Researcher: The target is an acyl-CoA thioesterase from Actinomycetota, possibly a single domain of it: MVAPRDDGNTGGGGSPASIVVQRRIEWPDTDASGMYHNTAAFRFIEVAETALLDRLGFVHAIYGRHPRVHLEADFLRPLRFRDMVDIHLTVENVGRTSVTYAFEMRSENEVAVRGRAVAVLLSEAGGKPVPWPEEHRRRLLTAGPQRGERLAEA

The starting nanobody, numbered sequentially along its chain, is: QVQLVESGGGLVQAGDSLRLACAASGITLSDYYVGWFRQAPGKEREYIARITRKGGNTYYADSVKGRYTISRDNAKNTAYLQMNSLKPEDTANYYCAAEDWPVTLTRPEDYKYWGQGTQVTVSS

Where does it sit?

Modeller: On target strands and neighbouring loops. CDR1 reaches the target's R24 and M84, CDR2 meets D83, M84, D86 and the stretch from E108 to E110, and CDR3 covers V20, Q22, D86 and G148 to R150. These structures and binding effects are computed, so however reasonable they look, none is a measurement.

Researcher: The first design changes Y to H at position 59, in CDR2, where the tyrosine hydrogen-bonds to the target's N109. What happens?

Modeller: It is expected to hurt, so the start remains the incumbent, our best so far. No reliable pose emerges, but the shorter histidine may fall short of N109.

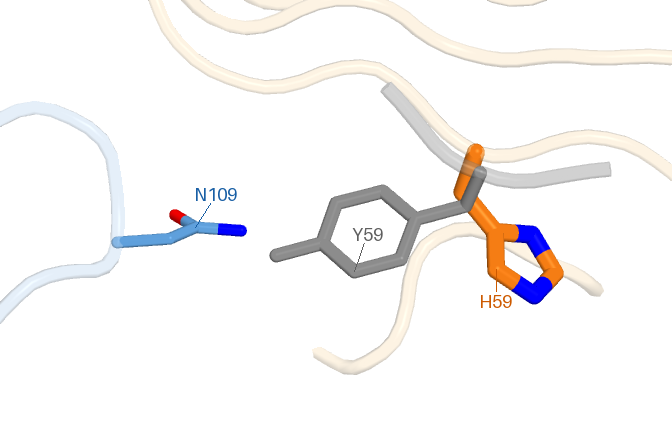
Y to H at position 59 near the target's N109, with the old side chain gray, the new one orange and target residues blue. These views use one predicted model apiece and draw its polar contacts as dashes; only those that persist from model to model count as bonds in the text.

Researcher: What about R to K at 53 with G to N at 55? R53 touches the target's M84 and forms a salt bridge with D86, and both backbones bond to its E108.

Modeller: That design comes out far behind in the prediction, with its placement uncertain. Lysine keeps the charge but lacks arginine's broad bonding group, and asparagine may strain a turn suited to glycine.

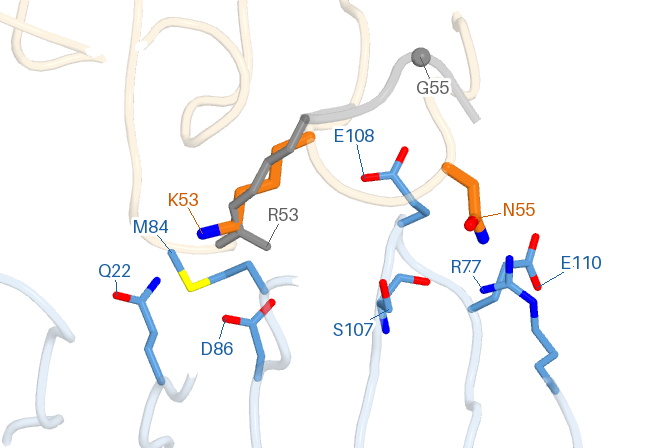
R to K at 53 and G to N at 55, laid onto the earlier pose, near target M84, D86 and E108.

Researcher: Next, N to Q at 57 and Y to G at 59. N57 bonds to the target's E110 and E108 backbone, Y59 to its N109.

Modeller: The pair is predicted to be harmful, and the new contacts are unclear. Glycine cannot replace the tyrosine's bond, and glutamine's extra length may misplace the amide.

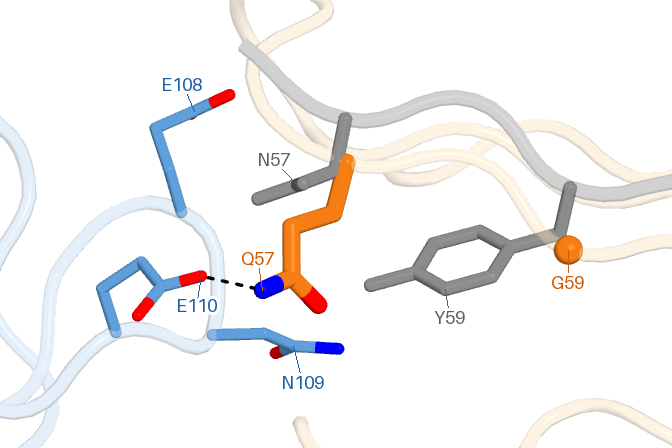
N to Q at 57 and Y to G at 59, by target E108, N109 and E110.

Researcher: In CDR3, take D to S at 100 and W to D at 101. D100 pairs with the target's R150 and bonds through its backbone to Q22. W101 lies against V20, Q22 and G148 to R150.

Modeller: This is a much poorer predicted binder, lacking a dependable pose. A small charged residue probably cannot cover the surface the tryptophan does, though this design cannot separate the two changes.

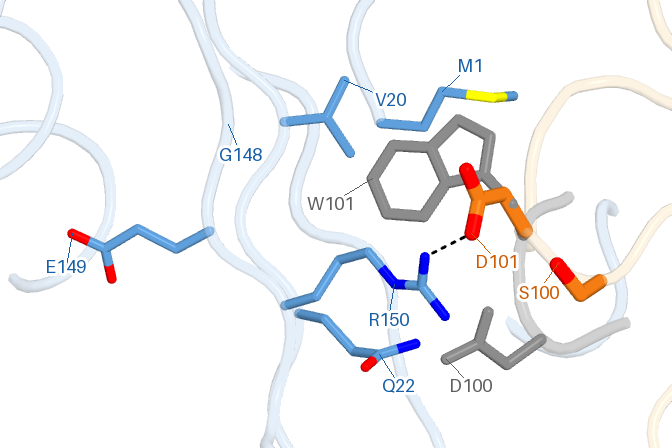
D to S at 100 and W to D at 101, with target V20, Q22 and G148 to R150.

Researcher: And G to K at 56 with K to R at 112? G56 makes a backbone bond to the target's E108, while K112, in CDR3, sits near the similarly charged R150.

Modeller: Together they are predicted to stabilize the complex, and this becomes the incumbent. K56 keeps the backbone bond, rests against E108 and E110, and forms a salt bridge with E110, despite the target's positive R77 nearby. R112 still faces R150. The added charge pair is a plausible reason, but neither change appears alone.

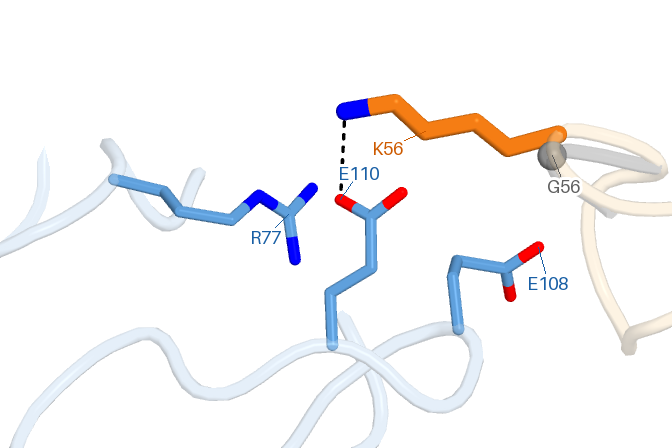
G to K at 56, among target R77, E108 and E110.

Researcher: Now Y to H at 32 and Y to W at 33, in CDR1, plus K to R at 54. Y32 has no lasting contact, and Y33 bonds to the target's N109. K54 pairs with its D83 and meets E108 through packing and a backbone bond.

Modeller: The design comes out ahead in the prediction, and all three changes carry forward. H32 remains out of contact. W33 leans on N109 instead of bonding to it, while the binder's T52 loses touch with N109. R54 keeps the lysine's contacts and adds a salt bridge to E108. Arginine's ability to span two carboxylates may explain the gain, though the credit cannot be divided.

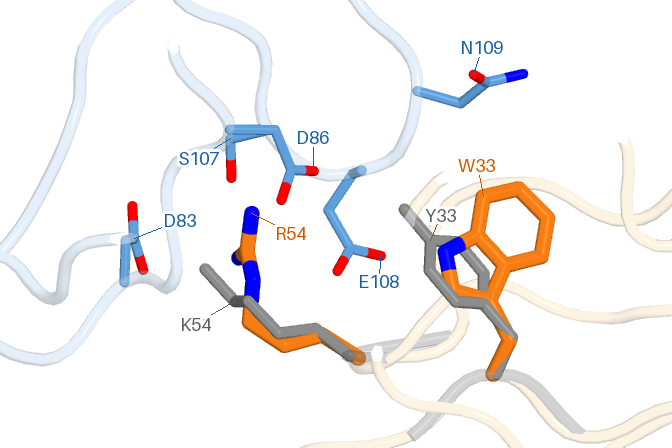
K to R at 54 and Y to W at 33, near target D83, E108 and N109.

Researcher: Suppose we change Y to W at 59, D to M at 100 and Y to R at 113. Y59 bonds to the target's N109, D100 holds Q22 and R150, and Y113 in CDR3 makes no regular contact.

Modeller: That is expected to hurt badly, and it yields no trustworthy pose. Tryptophan lacks the hydroxyl, and methionine offers R150 no good polar partner, but any of the three could be responsible.

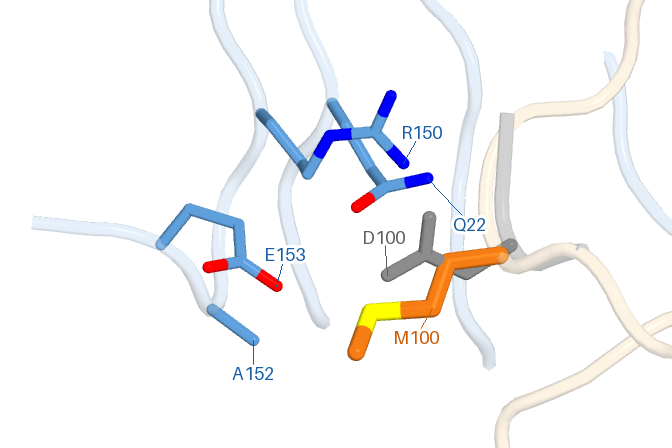
D to M at 100, laid onto the earlier pose, near target Q22 and R150.

Researcher: How about E to R at 99 and E to P at 109, both in CDR3? E99 forms a salt bridge with the target's R150, and the binder's E109 has no stable contact.

Modeller: They are predicted to destabilize the complex severely, leaving the pose unresolved. Reversing the charge probably turns attraction to R150 into repulsion, and proline could also distort the loop.

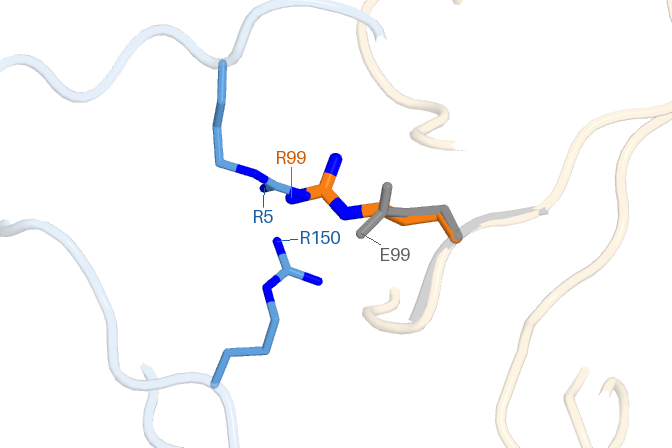
E to R at 99, laid onto the earlier pose, with target R5 and R150.

Researcher: Then W back to Y at 33, with R to G at 54. W33 touches the target's N109, and R54 bridges D83 and E108.

Modeller: The prediction puts this far behind the incumbent. Y33 regains its bond to N109, and T52 touches N109 again, but G54 keeps only the backbone bond to E108. Losing both salt bridges is the likelier cause, since Y33 merely restores an earlier arrangement.

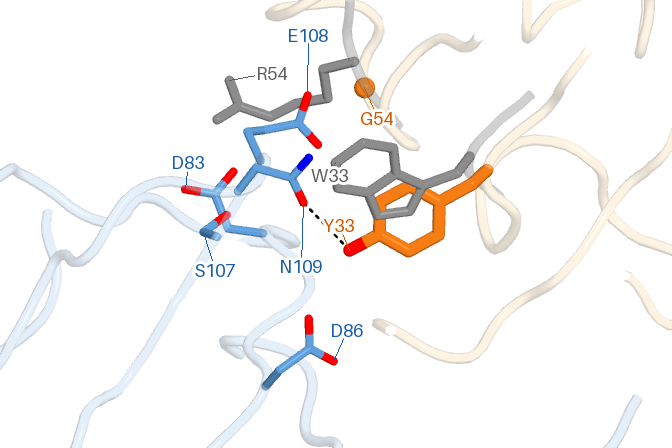
R to G at 54 and W to Y at 33, near target D83, E108 and N109.

Researcher: What of D to S at 31 and Y to D at 59? D31 pairs with the target's R24 and touches M84, and Y59 bonds to N109.

Modeller: These are predicted to be very harmful, with no clear docking position. Serine gives up the salt bridge, while aspartate brings negative charge toward an already acidic loop. Either might matter.

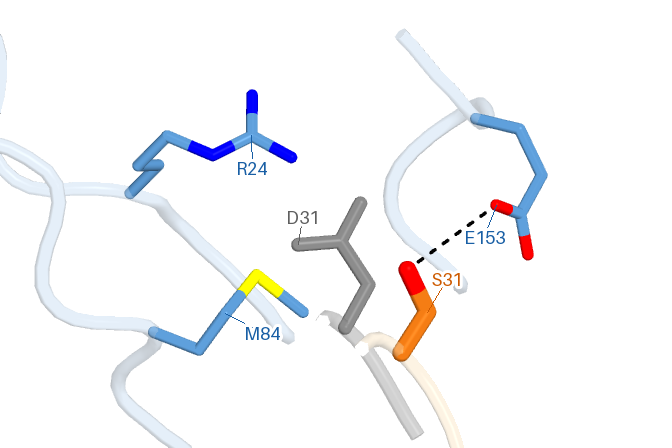
D to S at 31, with target R24, M84 and E153.

Researcher: Consider R to Y at 53 and W to Q at 101. R53 engages the target's M84, D86 and E108, and W101 spans V20, Q22 and G148 to R150.

Modeller: It is a far poorer predicted binder, and its contacts cannot be read reliably. Presumably both the lost charge opposite D86 and the lost aromatic surface cost something.

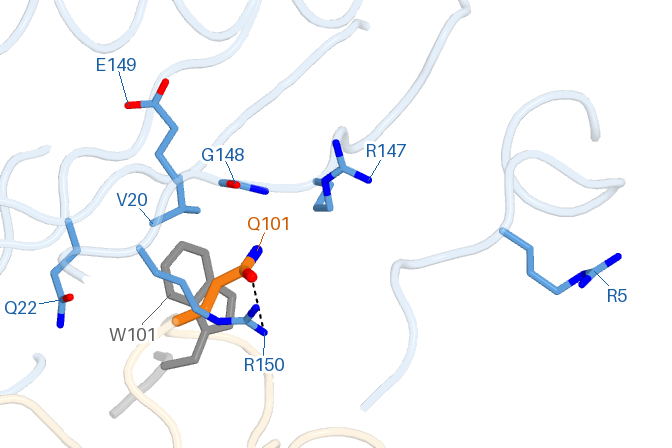
W to Q at 101, with target V20, Q22 and R147 to R150.

Researcher: And R to E at 53 with P to S at 102? The arginine pairs with the target's D86, and the CDR3 proline rests against it.

Modeller: Those changes are expected to hurt greatly. No convincing pose results, but glutamate would likely repel D86, and serine may loosen the loop.

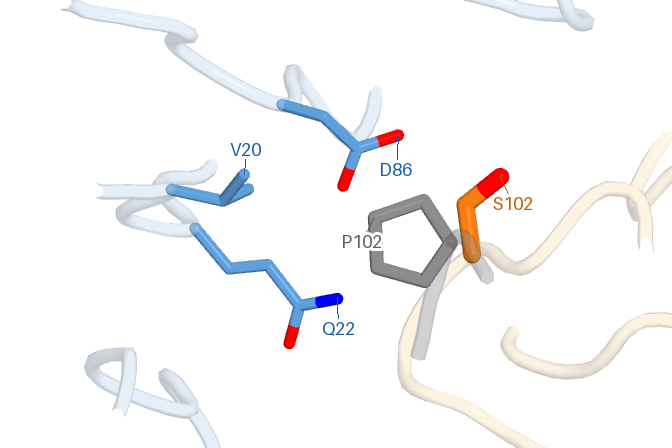
P to S at 102, laid onto the earlier pose, near target V20, Q22 and D86.

Researcher: Next come R to Y at 53, R to I at 54 and E to K at 109. The arginines pair with the target's D86, D83 and E108, while the binder's E109 lacks a consistent partner.

Modeller: Strong destabilization of the complex is predicted, and the placement is doubtful. Neither new CDR2 residue can form a salt bridge, which probably leaves the acidic patch poorly matched.

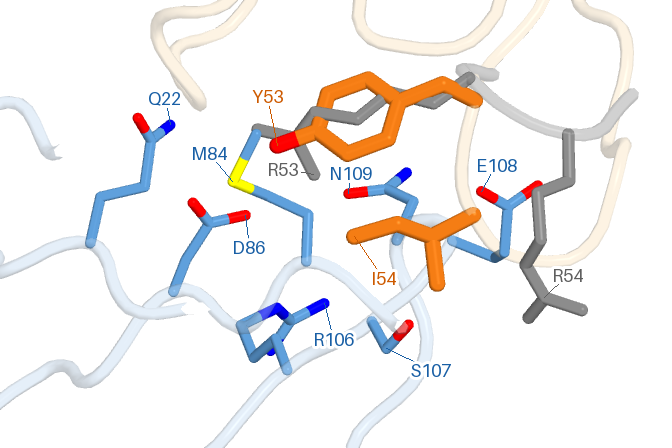
R to Y at 53 and R to I at 54, laid onto the earlier pose, near target M84, D86 and E108.

Researcher: What about R to T at 53 and N to R at 57? R53 pairs with the target's D86, and N57 bonds to E108 and E110.

Modeller: This also comes out far behind in the prediction, without a settled pose. The net charge is unchanged, which suggests that where the charge sits, and how the side chains fit, both matter.

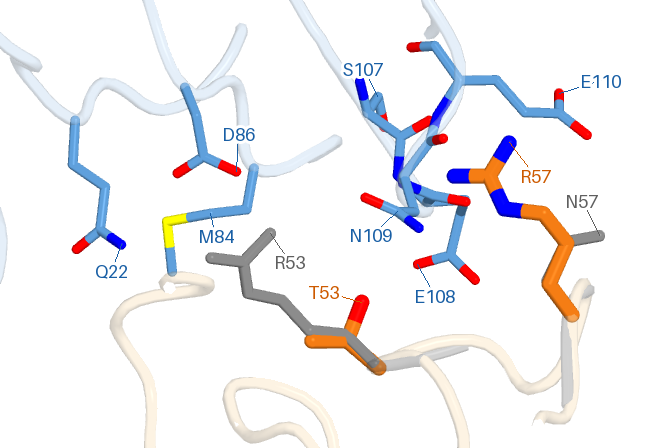
R to T at 53 and N to R at 57, laid onto the earlier pose, near target D86, E108 and E110.

Researcher: Take P to N at 102 and R to S at 112. P102 touches the target's D86, and R112 lies against R150 despite their like charges.

Modeller: The result is a poorer predicted binder. The pose shifts, N102 touches D86 and adds a hydrogen bond to it, and S112 loses contact. The new bond and the removed repulsion may not make up for lost rigidity and packing.

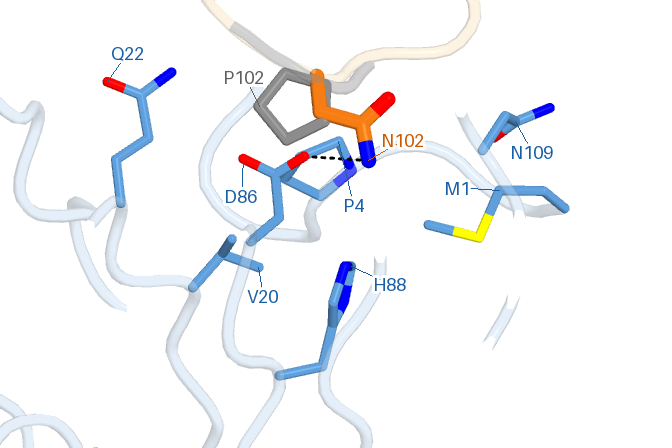
P to N at 102, near target V20, Q22 and D86.

Researcher: And D to S at 100 alone? The aspartate has a salt bridge with the target's R150 and a backbone bond to Q22.

Modeller: It is predicted to be helpful and becomes the incumbent. S100 keeps the backbone bond and now hydrogen-bonds to R150. The contacts alone don't explain the gain, though with the binder's E99 already paired to R150, a neutral partner may be easier to bury. This also points to W to D at 101 as the earlier problem, albeit in a different background.

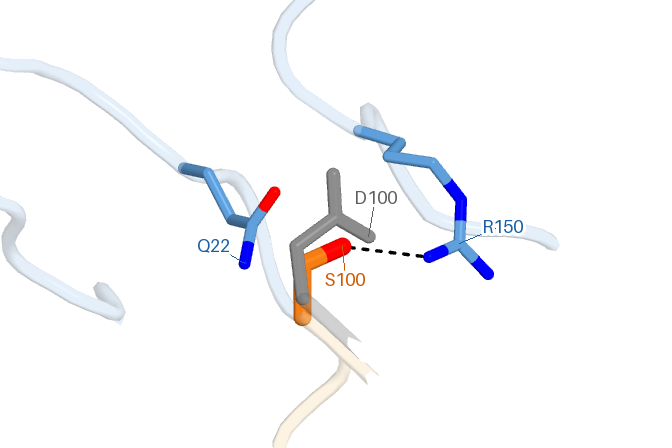
D to S at 100, with target Q22 and R150.

Researcher: Which design is best overall?

Modeller: That last one, a much better predicted binder than the start, with moderate confidence in its interface. It carries H32, W33, R54, K56, S100 and R112: QVQLVESGGGLVQAGDSLRLACAASGITLSDHWVGWFRQAPGKEREYIARITRRGKNTYYADSVKGRYTISRDNAKNTAYLQMNSLKPEDTANYYCAAESWPVTLTRPEDYRYWGQGTQVTVSS

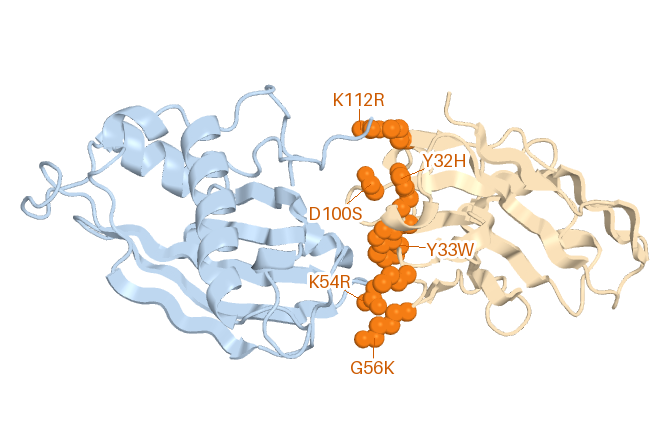
The whole final complex, target pale blue and binder pale orange, with side chains that differ from the start as orange spheres.

Researcher: So what does this target want from a binder?

Modeller: The predictions favor a positive CDR2 against the target's acidic patch: R53 for D86, R54 for D83 and E108, and K56 for E110. The binder's G55, N57 and Y59 supply hydrogen bonds along that target loop, with aromatic W33 beside N109. Opposite the target's R24 and R150, they favor acidic D31 and E99, with small, polar S100 alongside. Broad W101 and rigid P102 cover the area around the target's V20.

They disfavor replacing R53 or Y59, stripping the charge from position 54, reversing it at 99, or shrinking W101. Most of these preferences come from combined changes, so only the tyrosine at 59 and the serine at 100 have support from a change made alone.